Substitutions in a minibinder against a DUF4252 domain-containing protein

The target was a DUF4252 domain-containing protein from Bacteroidota.

Target sequence: MNIKKNLLTAILLTICSLGFAQDYKQNIAGEFTEYLNSIVNMEFEKSMGYITPEFFEIVPKAQMIQLMEQTFNNPAMEFEIKNPKILAIDVVQNIEDKYYSLLTYSNQMDIKMKSEEETEDEKKMRLNLLKVSFEQTFGIDNVKYNEETEFFEIQSQKEVYAISINGETDWKFLVIEKNQKVILEKILPKELSEKI

Starting binder sequence: DDDFGKLLLRVLRRMAKSMPPPLKEIFRRLLDDDDDDDDDDDDDEELVKFFVMYVKLTVSAIVGGFYIDDDDDRRTAKDIFRRLR

The two are predicted to dock like this:
């Protein structure tokens, strides 16, 4: 006779856990979207507030802002970010009193790198050099060159750790770059850095 | 084929004009070191490695990632150099 009451209690606890997990993933998605928007809007000091603070012990914040300003204000480049999507947000892990969730996002990056005073052979070499460099960075199937617009059209997919002290709000982000394990070991717990 | 290295250097010199000043100066020094035709493809590979680093820094700034120089970039540069020939 008491079995039905115990089963209902177990189901309710499971539902509460699922509701909690859903709420934090919505916060991660919203805060990551605001991070990306701050970059696109060239609000670089605001965007630094979304990066995990431990990263700035390795790369000074002022150097990052300077790099972003020089890139976004470079007259030799035209670029546009299209179709940003969050593809996945993993179940959060509690490690050493911090909370970590791996998110995956994608976008299309269109980029044109200009050059002046070049011959046809120099242009061909430049475009081949750029194409191969982008292919090595993003994958050969993810890079196209549009001869009409002179843009490279690049599909990008990145993994990012969302990091919080409470597992619900105030998420800070650390983008995972391939072959940056030495830096990531200084910021991420060993359990996570080993997976990279 | 005698002109491949000269073409590559001209292209890289022209692209370096748009680099941020600290990177432009490093690249200029690498270019000065590569003027020895006898010194083989390793010097050209260092130039391509630096260019790949510049490309990665550029795309990282655009999408909010980070890049720091790594030995894998040297292997990438060797692959790119072979594909350009």
């Amino acid at each position: 006779m008491n079995i039905k009451k115990n089963l209902l209690t177990a189901i309710l606890l499971t539902i509460c856990s699922l509701g909690f997990a859903q709420d934090y993933k919505q916060n991660i998605a919203g805060e990551f979207t605001e991070y990306l928007n701050s970059i696109v809007n060239m609000e670089f000091e605001k965007s630094m507030g979304y990066i995990t603070p431990e990263f700035f012990e390795i790369v000074p914040k002022a150097q990052m802002i300077q790099l972003m300003e020089q890139t976004f204000n470079n007259p030799a480049m035209e670029f546009e970010i299209k179709n940003p999507k969050i593809l996945a947000i993993d179940v959060v892990q509690n490690i050493e009193d911090k909370y970590y969730s791996l998110l995956t996002y994608s976008n299309q990056m269109d980029i044109k790198m200009k050059s002046e005073e070049e011959t046809e052979d120099e242009k061909k070499m430049r475009l081949n050099l750029l194409k191969v460099s982008f292919e090595q960075t993003f994958g050969i199937d993810n890079v196209k060159y549009n001869e009409e617009t002179e843009f490279f059209e690049i599909q990008s997919q990145k993994e990012v750790y969302a990091i919080s002290i409470n597992g619900e709000t105030d998420w800070k982000f650390l983008v995972i770059e391939k072959n940056q394990k030495v830096i990531l070991e200084k910021i991420l717990p060993k359990e996570l850095s080993e997976k990279i | 084929d005698d002109d491949f290295g000269k073409l590559l250097l001209r292209v890289l010199r022209r692209m370096a004009k748009s680099m941020p000043p600290p990177l432009k100066e490093i690249f200029r020094r690498l270019l000065d070191d590569d003027d020895d035709d006898d010194d083989d493809d390793d010097d050209d590979e260092e130039l391509v490695k630096f260019f790949v680093m510049y490309v990665k820094l550029t795309v990282s700034a655009i999408v909010g990632g980070f890049y720091i120089d790594d030995d894998d970039d040297r292997r990438t540069a060797k692959d790119i150099f072979r594909r350009l020939r």

Nothing was measured: all structures and effects on binding are a model's predictions.

In round 1, the I68A substitution was predicted to be neutral for affinity relative to the reference, the best design so far. This binder loop residue lost its packing against target V59 but still met I183 and kept its backbone hydrogen bond to Q180, which may have been enough. The starting design remained the reference.

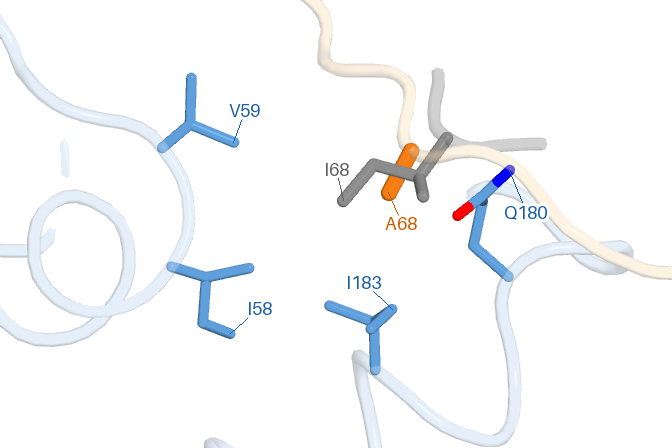
I68A near target V59, Q180 and I183, with the old side chain gray, the new one orange and target residues blue. Only one of the repeated predictions is pictured each time, with dashes for its possible hydrogen bonds; a bond that most other predictions lack is treated as absent in the text.

Carrying K56R in round 2, the binder was predicted to bind like the reference. In binder helix 3, lysine had only grazed target T137, whereas arginine rested against it. This extra contact, with the charge unchanged, apparently added little, and the substitution was not kept.

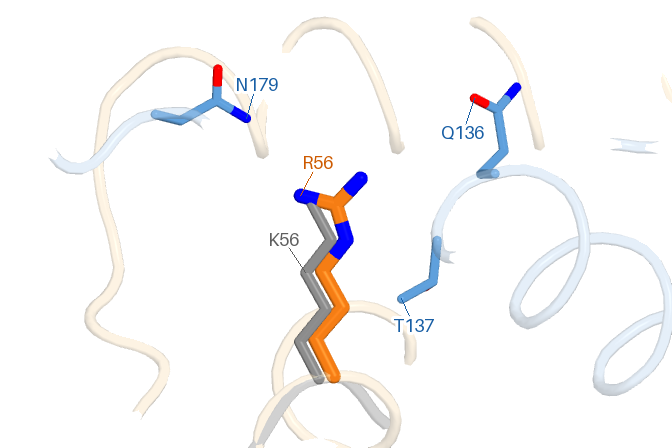
K56R near target Q136, T137 and N179.

In round 3, the F4D+P20S+F51V+V63D variant's predicted grip was far looser than before. Binder D4, in helix 1, largely withdrew from target M125, and V51, in helix 3, lost the packing on target L129 and L130. Binder S20 still met target Q70, while D63 traded a backbone hydrogen bond to target Y105 for a salt bridge with K158. Removing aromatic rings from nonpolar contacts was a plausible cause, though no substitution was isolated.

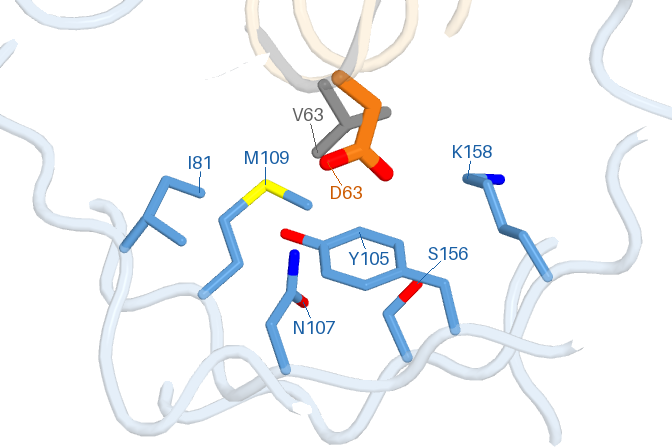
V63D near target Y105, M109 and K158.

Given L12N in round 4, predicted binding dropped. Leucine in binder helix 1 had packed against target L129, but asparagine found no lasting partner, and binder M15 and P20 lost contact with target L130 and Q70, respectively. A polar amide probably suited this nonpolar site poorly.

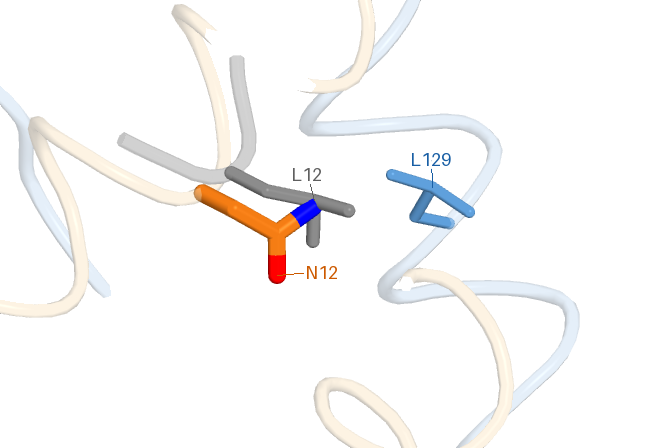
L12N near target L129.

In round 5, L57M kept predicted binding steady and was not retained. Methionine in binder helix 3 lay against target L67 as leucine had, suggesting that either nonpolar side chain could serve, even though several contacts shifted elsewhere.

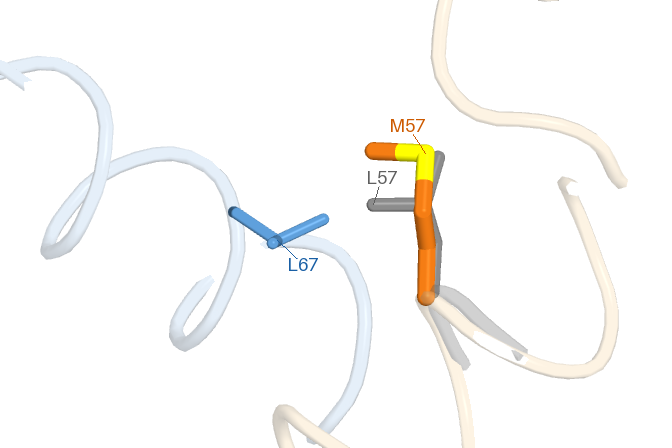
L57M near target L67.

In round 6, F51Q+I62M+G64A+D79E was predicted to reduce affinity greatly, and the complex could not be modelled reliably. In the reference, binder F51 had covered target L129 and L130, and binder I62 had nestled among target T71, F79, I81 and M109. Binder loop residue G64 had hydrogen-bonded through its backbone to target Y35, while binder D79, in helix 4, scarcely reached target Q136. Lost nonpolar packing or a less flexible loop might have been responsible, but the cause could not be assigned.

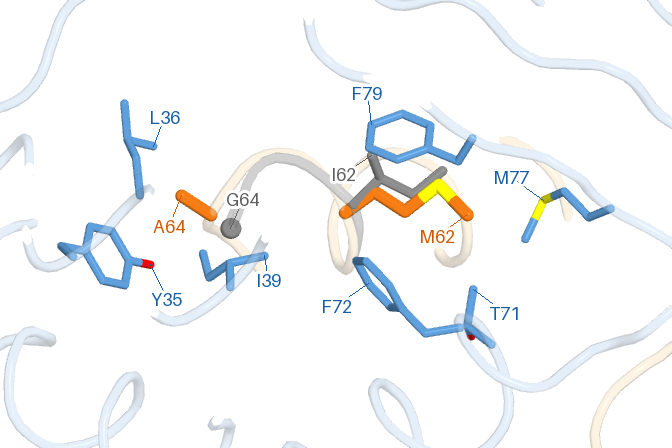
I62M and G64A near target Y35, T71 and F79.

Carrying F66V in round 7, the binder was expected to bind about as well as the reference. Valine in the binder loop still packed on target F55, so a smaller nonpolar group seemed sufficient there. The starting design was retained.

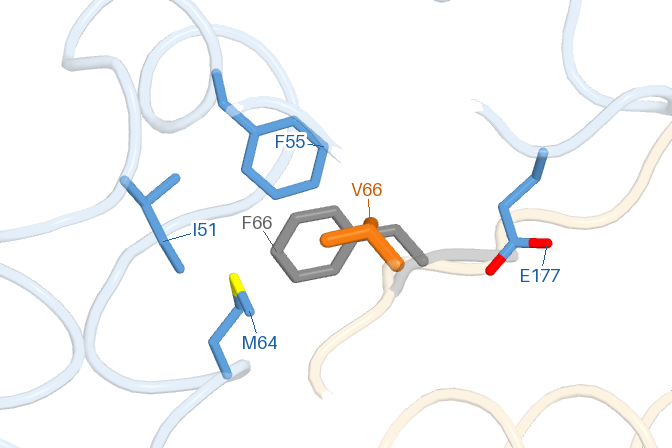
F66V near target I51, F55 and M64.

In round 8, the V52Y variant's predicted grip was tighter than before. Valine in binder helix 3 had hardly reached target S133, whereas tyrosine lay against both S133 and Q136. Its larger ring probably covered more of this polar helical surface, outweighing the lost contact between binder L12 and target L129. This variant became the reference.

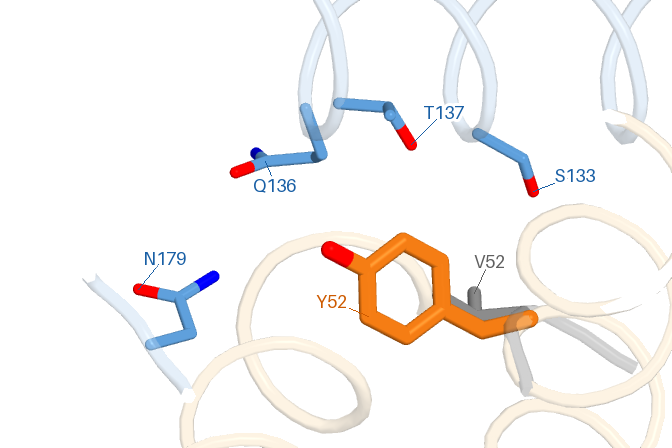
V52Y near target S133, Q136 and T137.

Given L84V in round 9, predicted binding rose. At the end of binder helix 4, valine kept leucine's contacts with target N128 and L129 and added V132, suggesting that the shorter, branched side chain fitted better. Elsewhere, binder Y54 gained packing on target M77. The new reference carried V52Y+L84V.

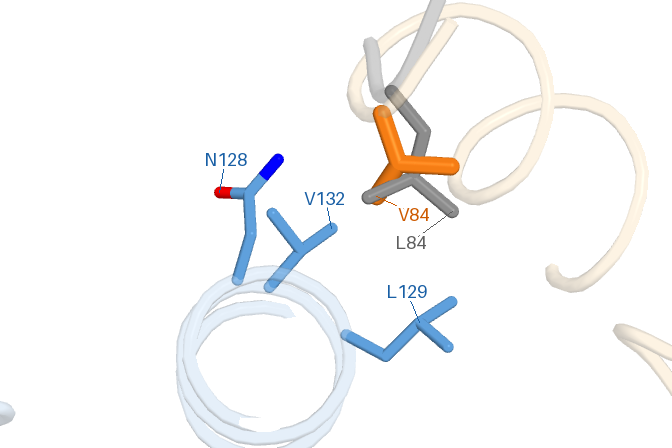
L84V near target N128, L129 and V132.

In round 10, L8A+S18V+Y67F+V84A lowered predicted binding sharply. In binder helix 1, A8 still touched target M125, and V18 kept the backbone hydrogen bond to target N74 while adding contact with A76. Binder loop residue F67 remained peripheral. Binder A84 gained a backbone hydrogen bond to target N128 but lost V132, and binder R14 no longer packed against target E117, E118 or E122. Smaller side chains may have loosened the fit, although their separate effects were unknown.

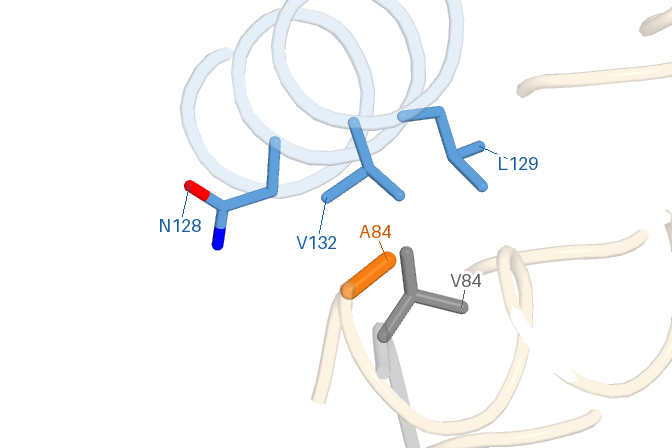
V84A near target N128, L129 and V132.

In round 11, Y54Q+I62L+V63L+F66M was predicted to reduce affinity greatly. In binder helix 3, Q54 lost the tyrosine's packing on target M77 and M113. Binder L62 gave up target I81 but reached F72, M77 and I111, binder L63 packed on target M109 and F138, and binder M66 kept target I51 and F55. Since these three remained well engaged, the missing ring at position 54 was a reasonable but untested explanation.

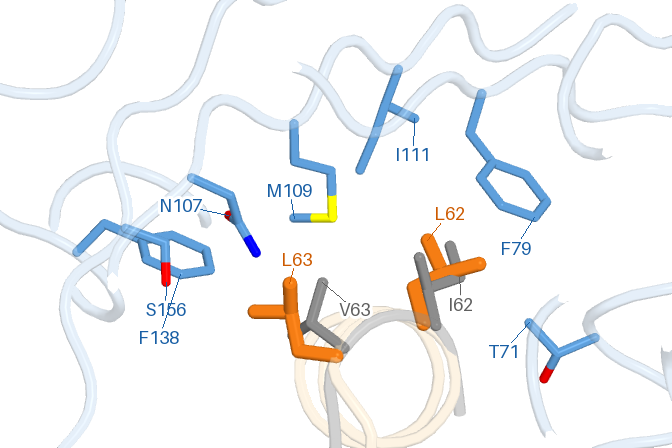
I62L and V63L near target F79, M109, I111 and F138.

Carrying P22A in round 12, the binder was predicted to bind worse than the reference. Both proline and alanine, in binder helix 2, only brushed target Q70, so direct contacts did not explain the result. Proline's rigidity may have helped position the helices, since binder I62 lost target T71 and binder I68 lost target I183.

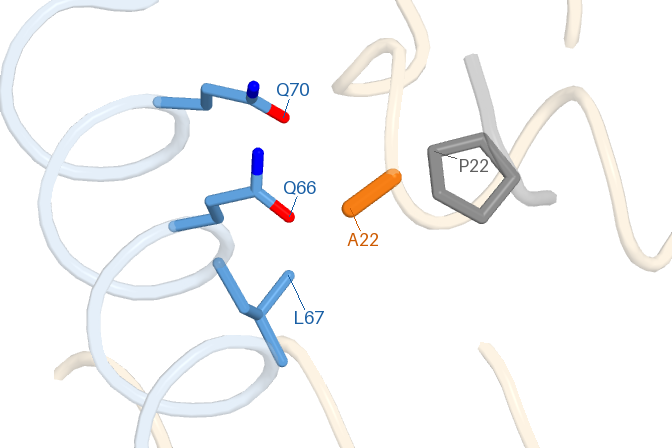
P22A near target Q66, L67 and Q70.

In round 13, the L8N variant's predicted grip was far looser than before, and no reliable binding arrangement emerged. Leucine in binder helix 1 had packed on target M125. Asparagine is polar and a poorer helix former, so it may have disturbed this contact or the binder's own fold.

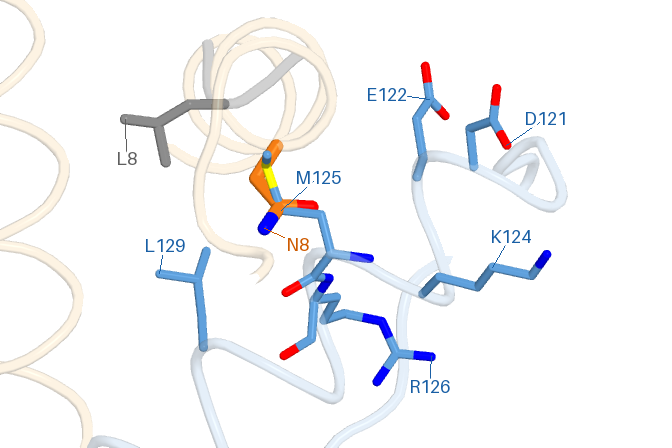
L8N, laid onto the reference's pose, near target E122, M125 and L129.

Given V63D+D70T+D72E+I80V in round 14, predicted binding rose. At the end of binder helix 3, where valine had made little contact, D63 packed on target M109 and formed a salt bridge with K158, though it lay near the like-charged E177. Binder T70, in the loop, hydrogen-bonded to the target N179 backbone and met V182, and binder E72, in helix 4, packed on N179; both aspartates had been marginal. Binder V80 kept isoleucine's contacts with target V132 and Q136. The new polar pairings plausibly helped, but V63D had also appeared in the much weaker predicted binder of round 3 and could not be credited alone. This variant became the reference.

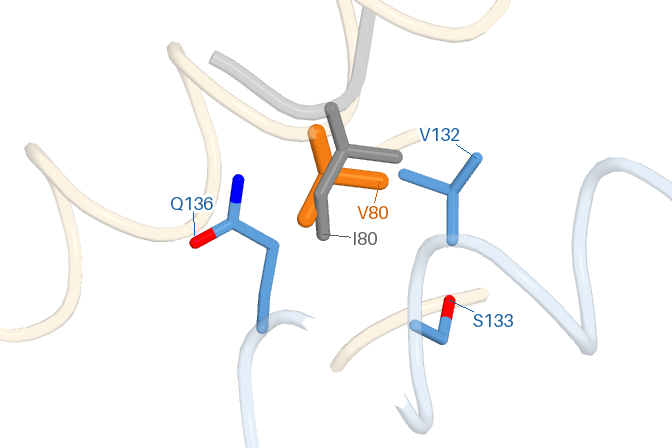
I80V near target V132, S133 and Q136.

In round 15, R83E kept predicted binding steady and was not adopted. Arginine in binder helix 4 had formed a salt bridge with target E135 but sat near the like-charged K131. Glutamate lost both interactions, whose effects may have cancelled, and still packed on target V132.

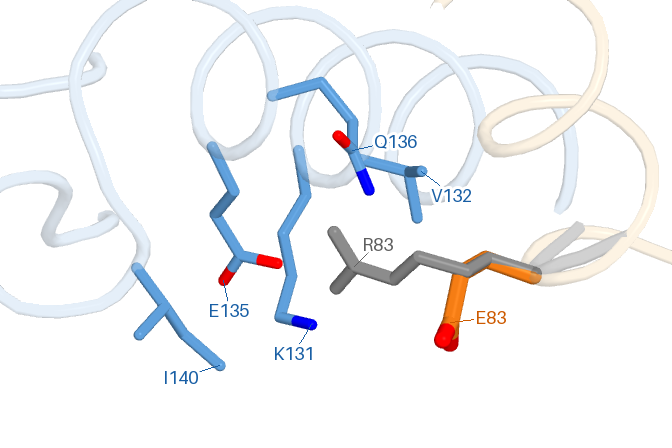
R83E near target K131, V132 and E135.

The best design overall was that of round 14, carrying V52Y+V63D+D70T+D72E+I80V+L84V. It was predicted to bind far better than the starting design, with a confidently modelled interface.

Final binder sequence: DDDFGKLLLRVLRRMAKSMPPPLKEIFRRLLDDDDDDDDDDDDDEELVKFFYMYVKLTVSAIDGGFYIDTDEDRRTAKDVFRRVR

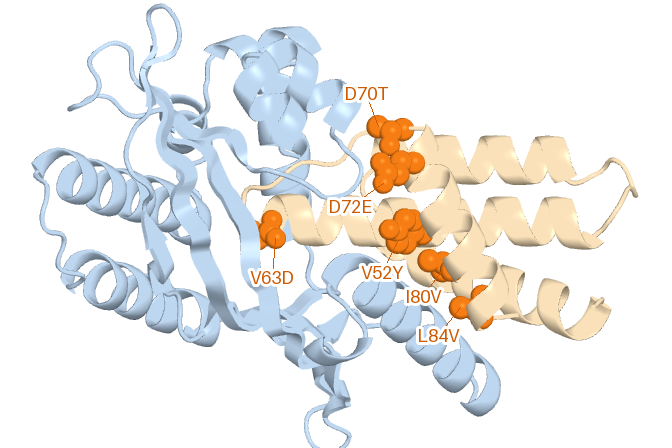
The final complex, with the target pale blue, the binder pale orange and side chains that differ from the start as orange spheres.

The predictions favored broad nonpolar coverage of this target. Binder F4 and L8 lay on target M125, binder F51 on target L129 and L130, binder Y54 on target M77 and M113, and binder I62 among target T71, F79, I81 and M109. Single substitutions supported leucine over asparagine at binder positions 8 and 12, proline over alanine at 22, tyrosine at 52 against target S133, and valine at 84 against target L129 and V132.

Polar contacts complemented this packing. Binder R10 and R14 paired with target E122, binder D63 with target K158, and binder T70 with the target N179 backbone, although none was tested alone. Binder positions 56, 57, 66, 68 and 83 tolerated the single substitutions tried. The predictions argued against putting polar groups into the nonpolar contacts of helix 1 and, less directly because other substitutions came with them, against removing the rings at binder positions 4, 51 and 54.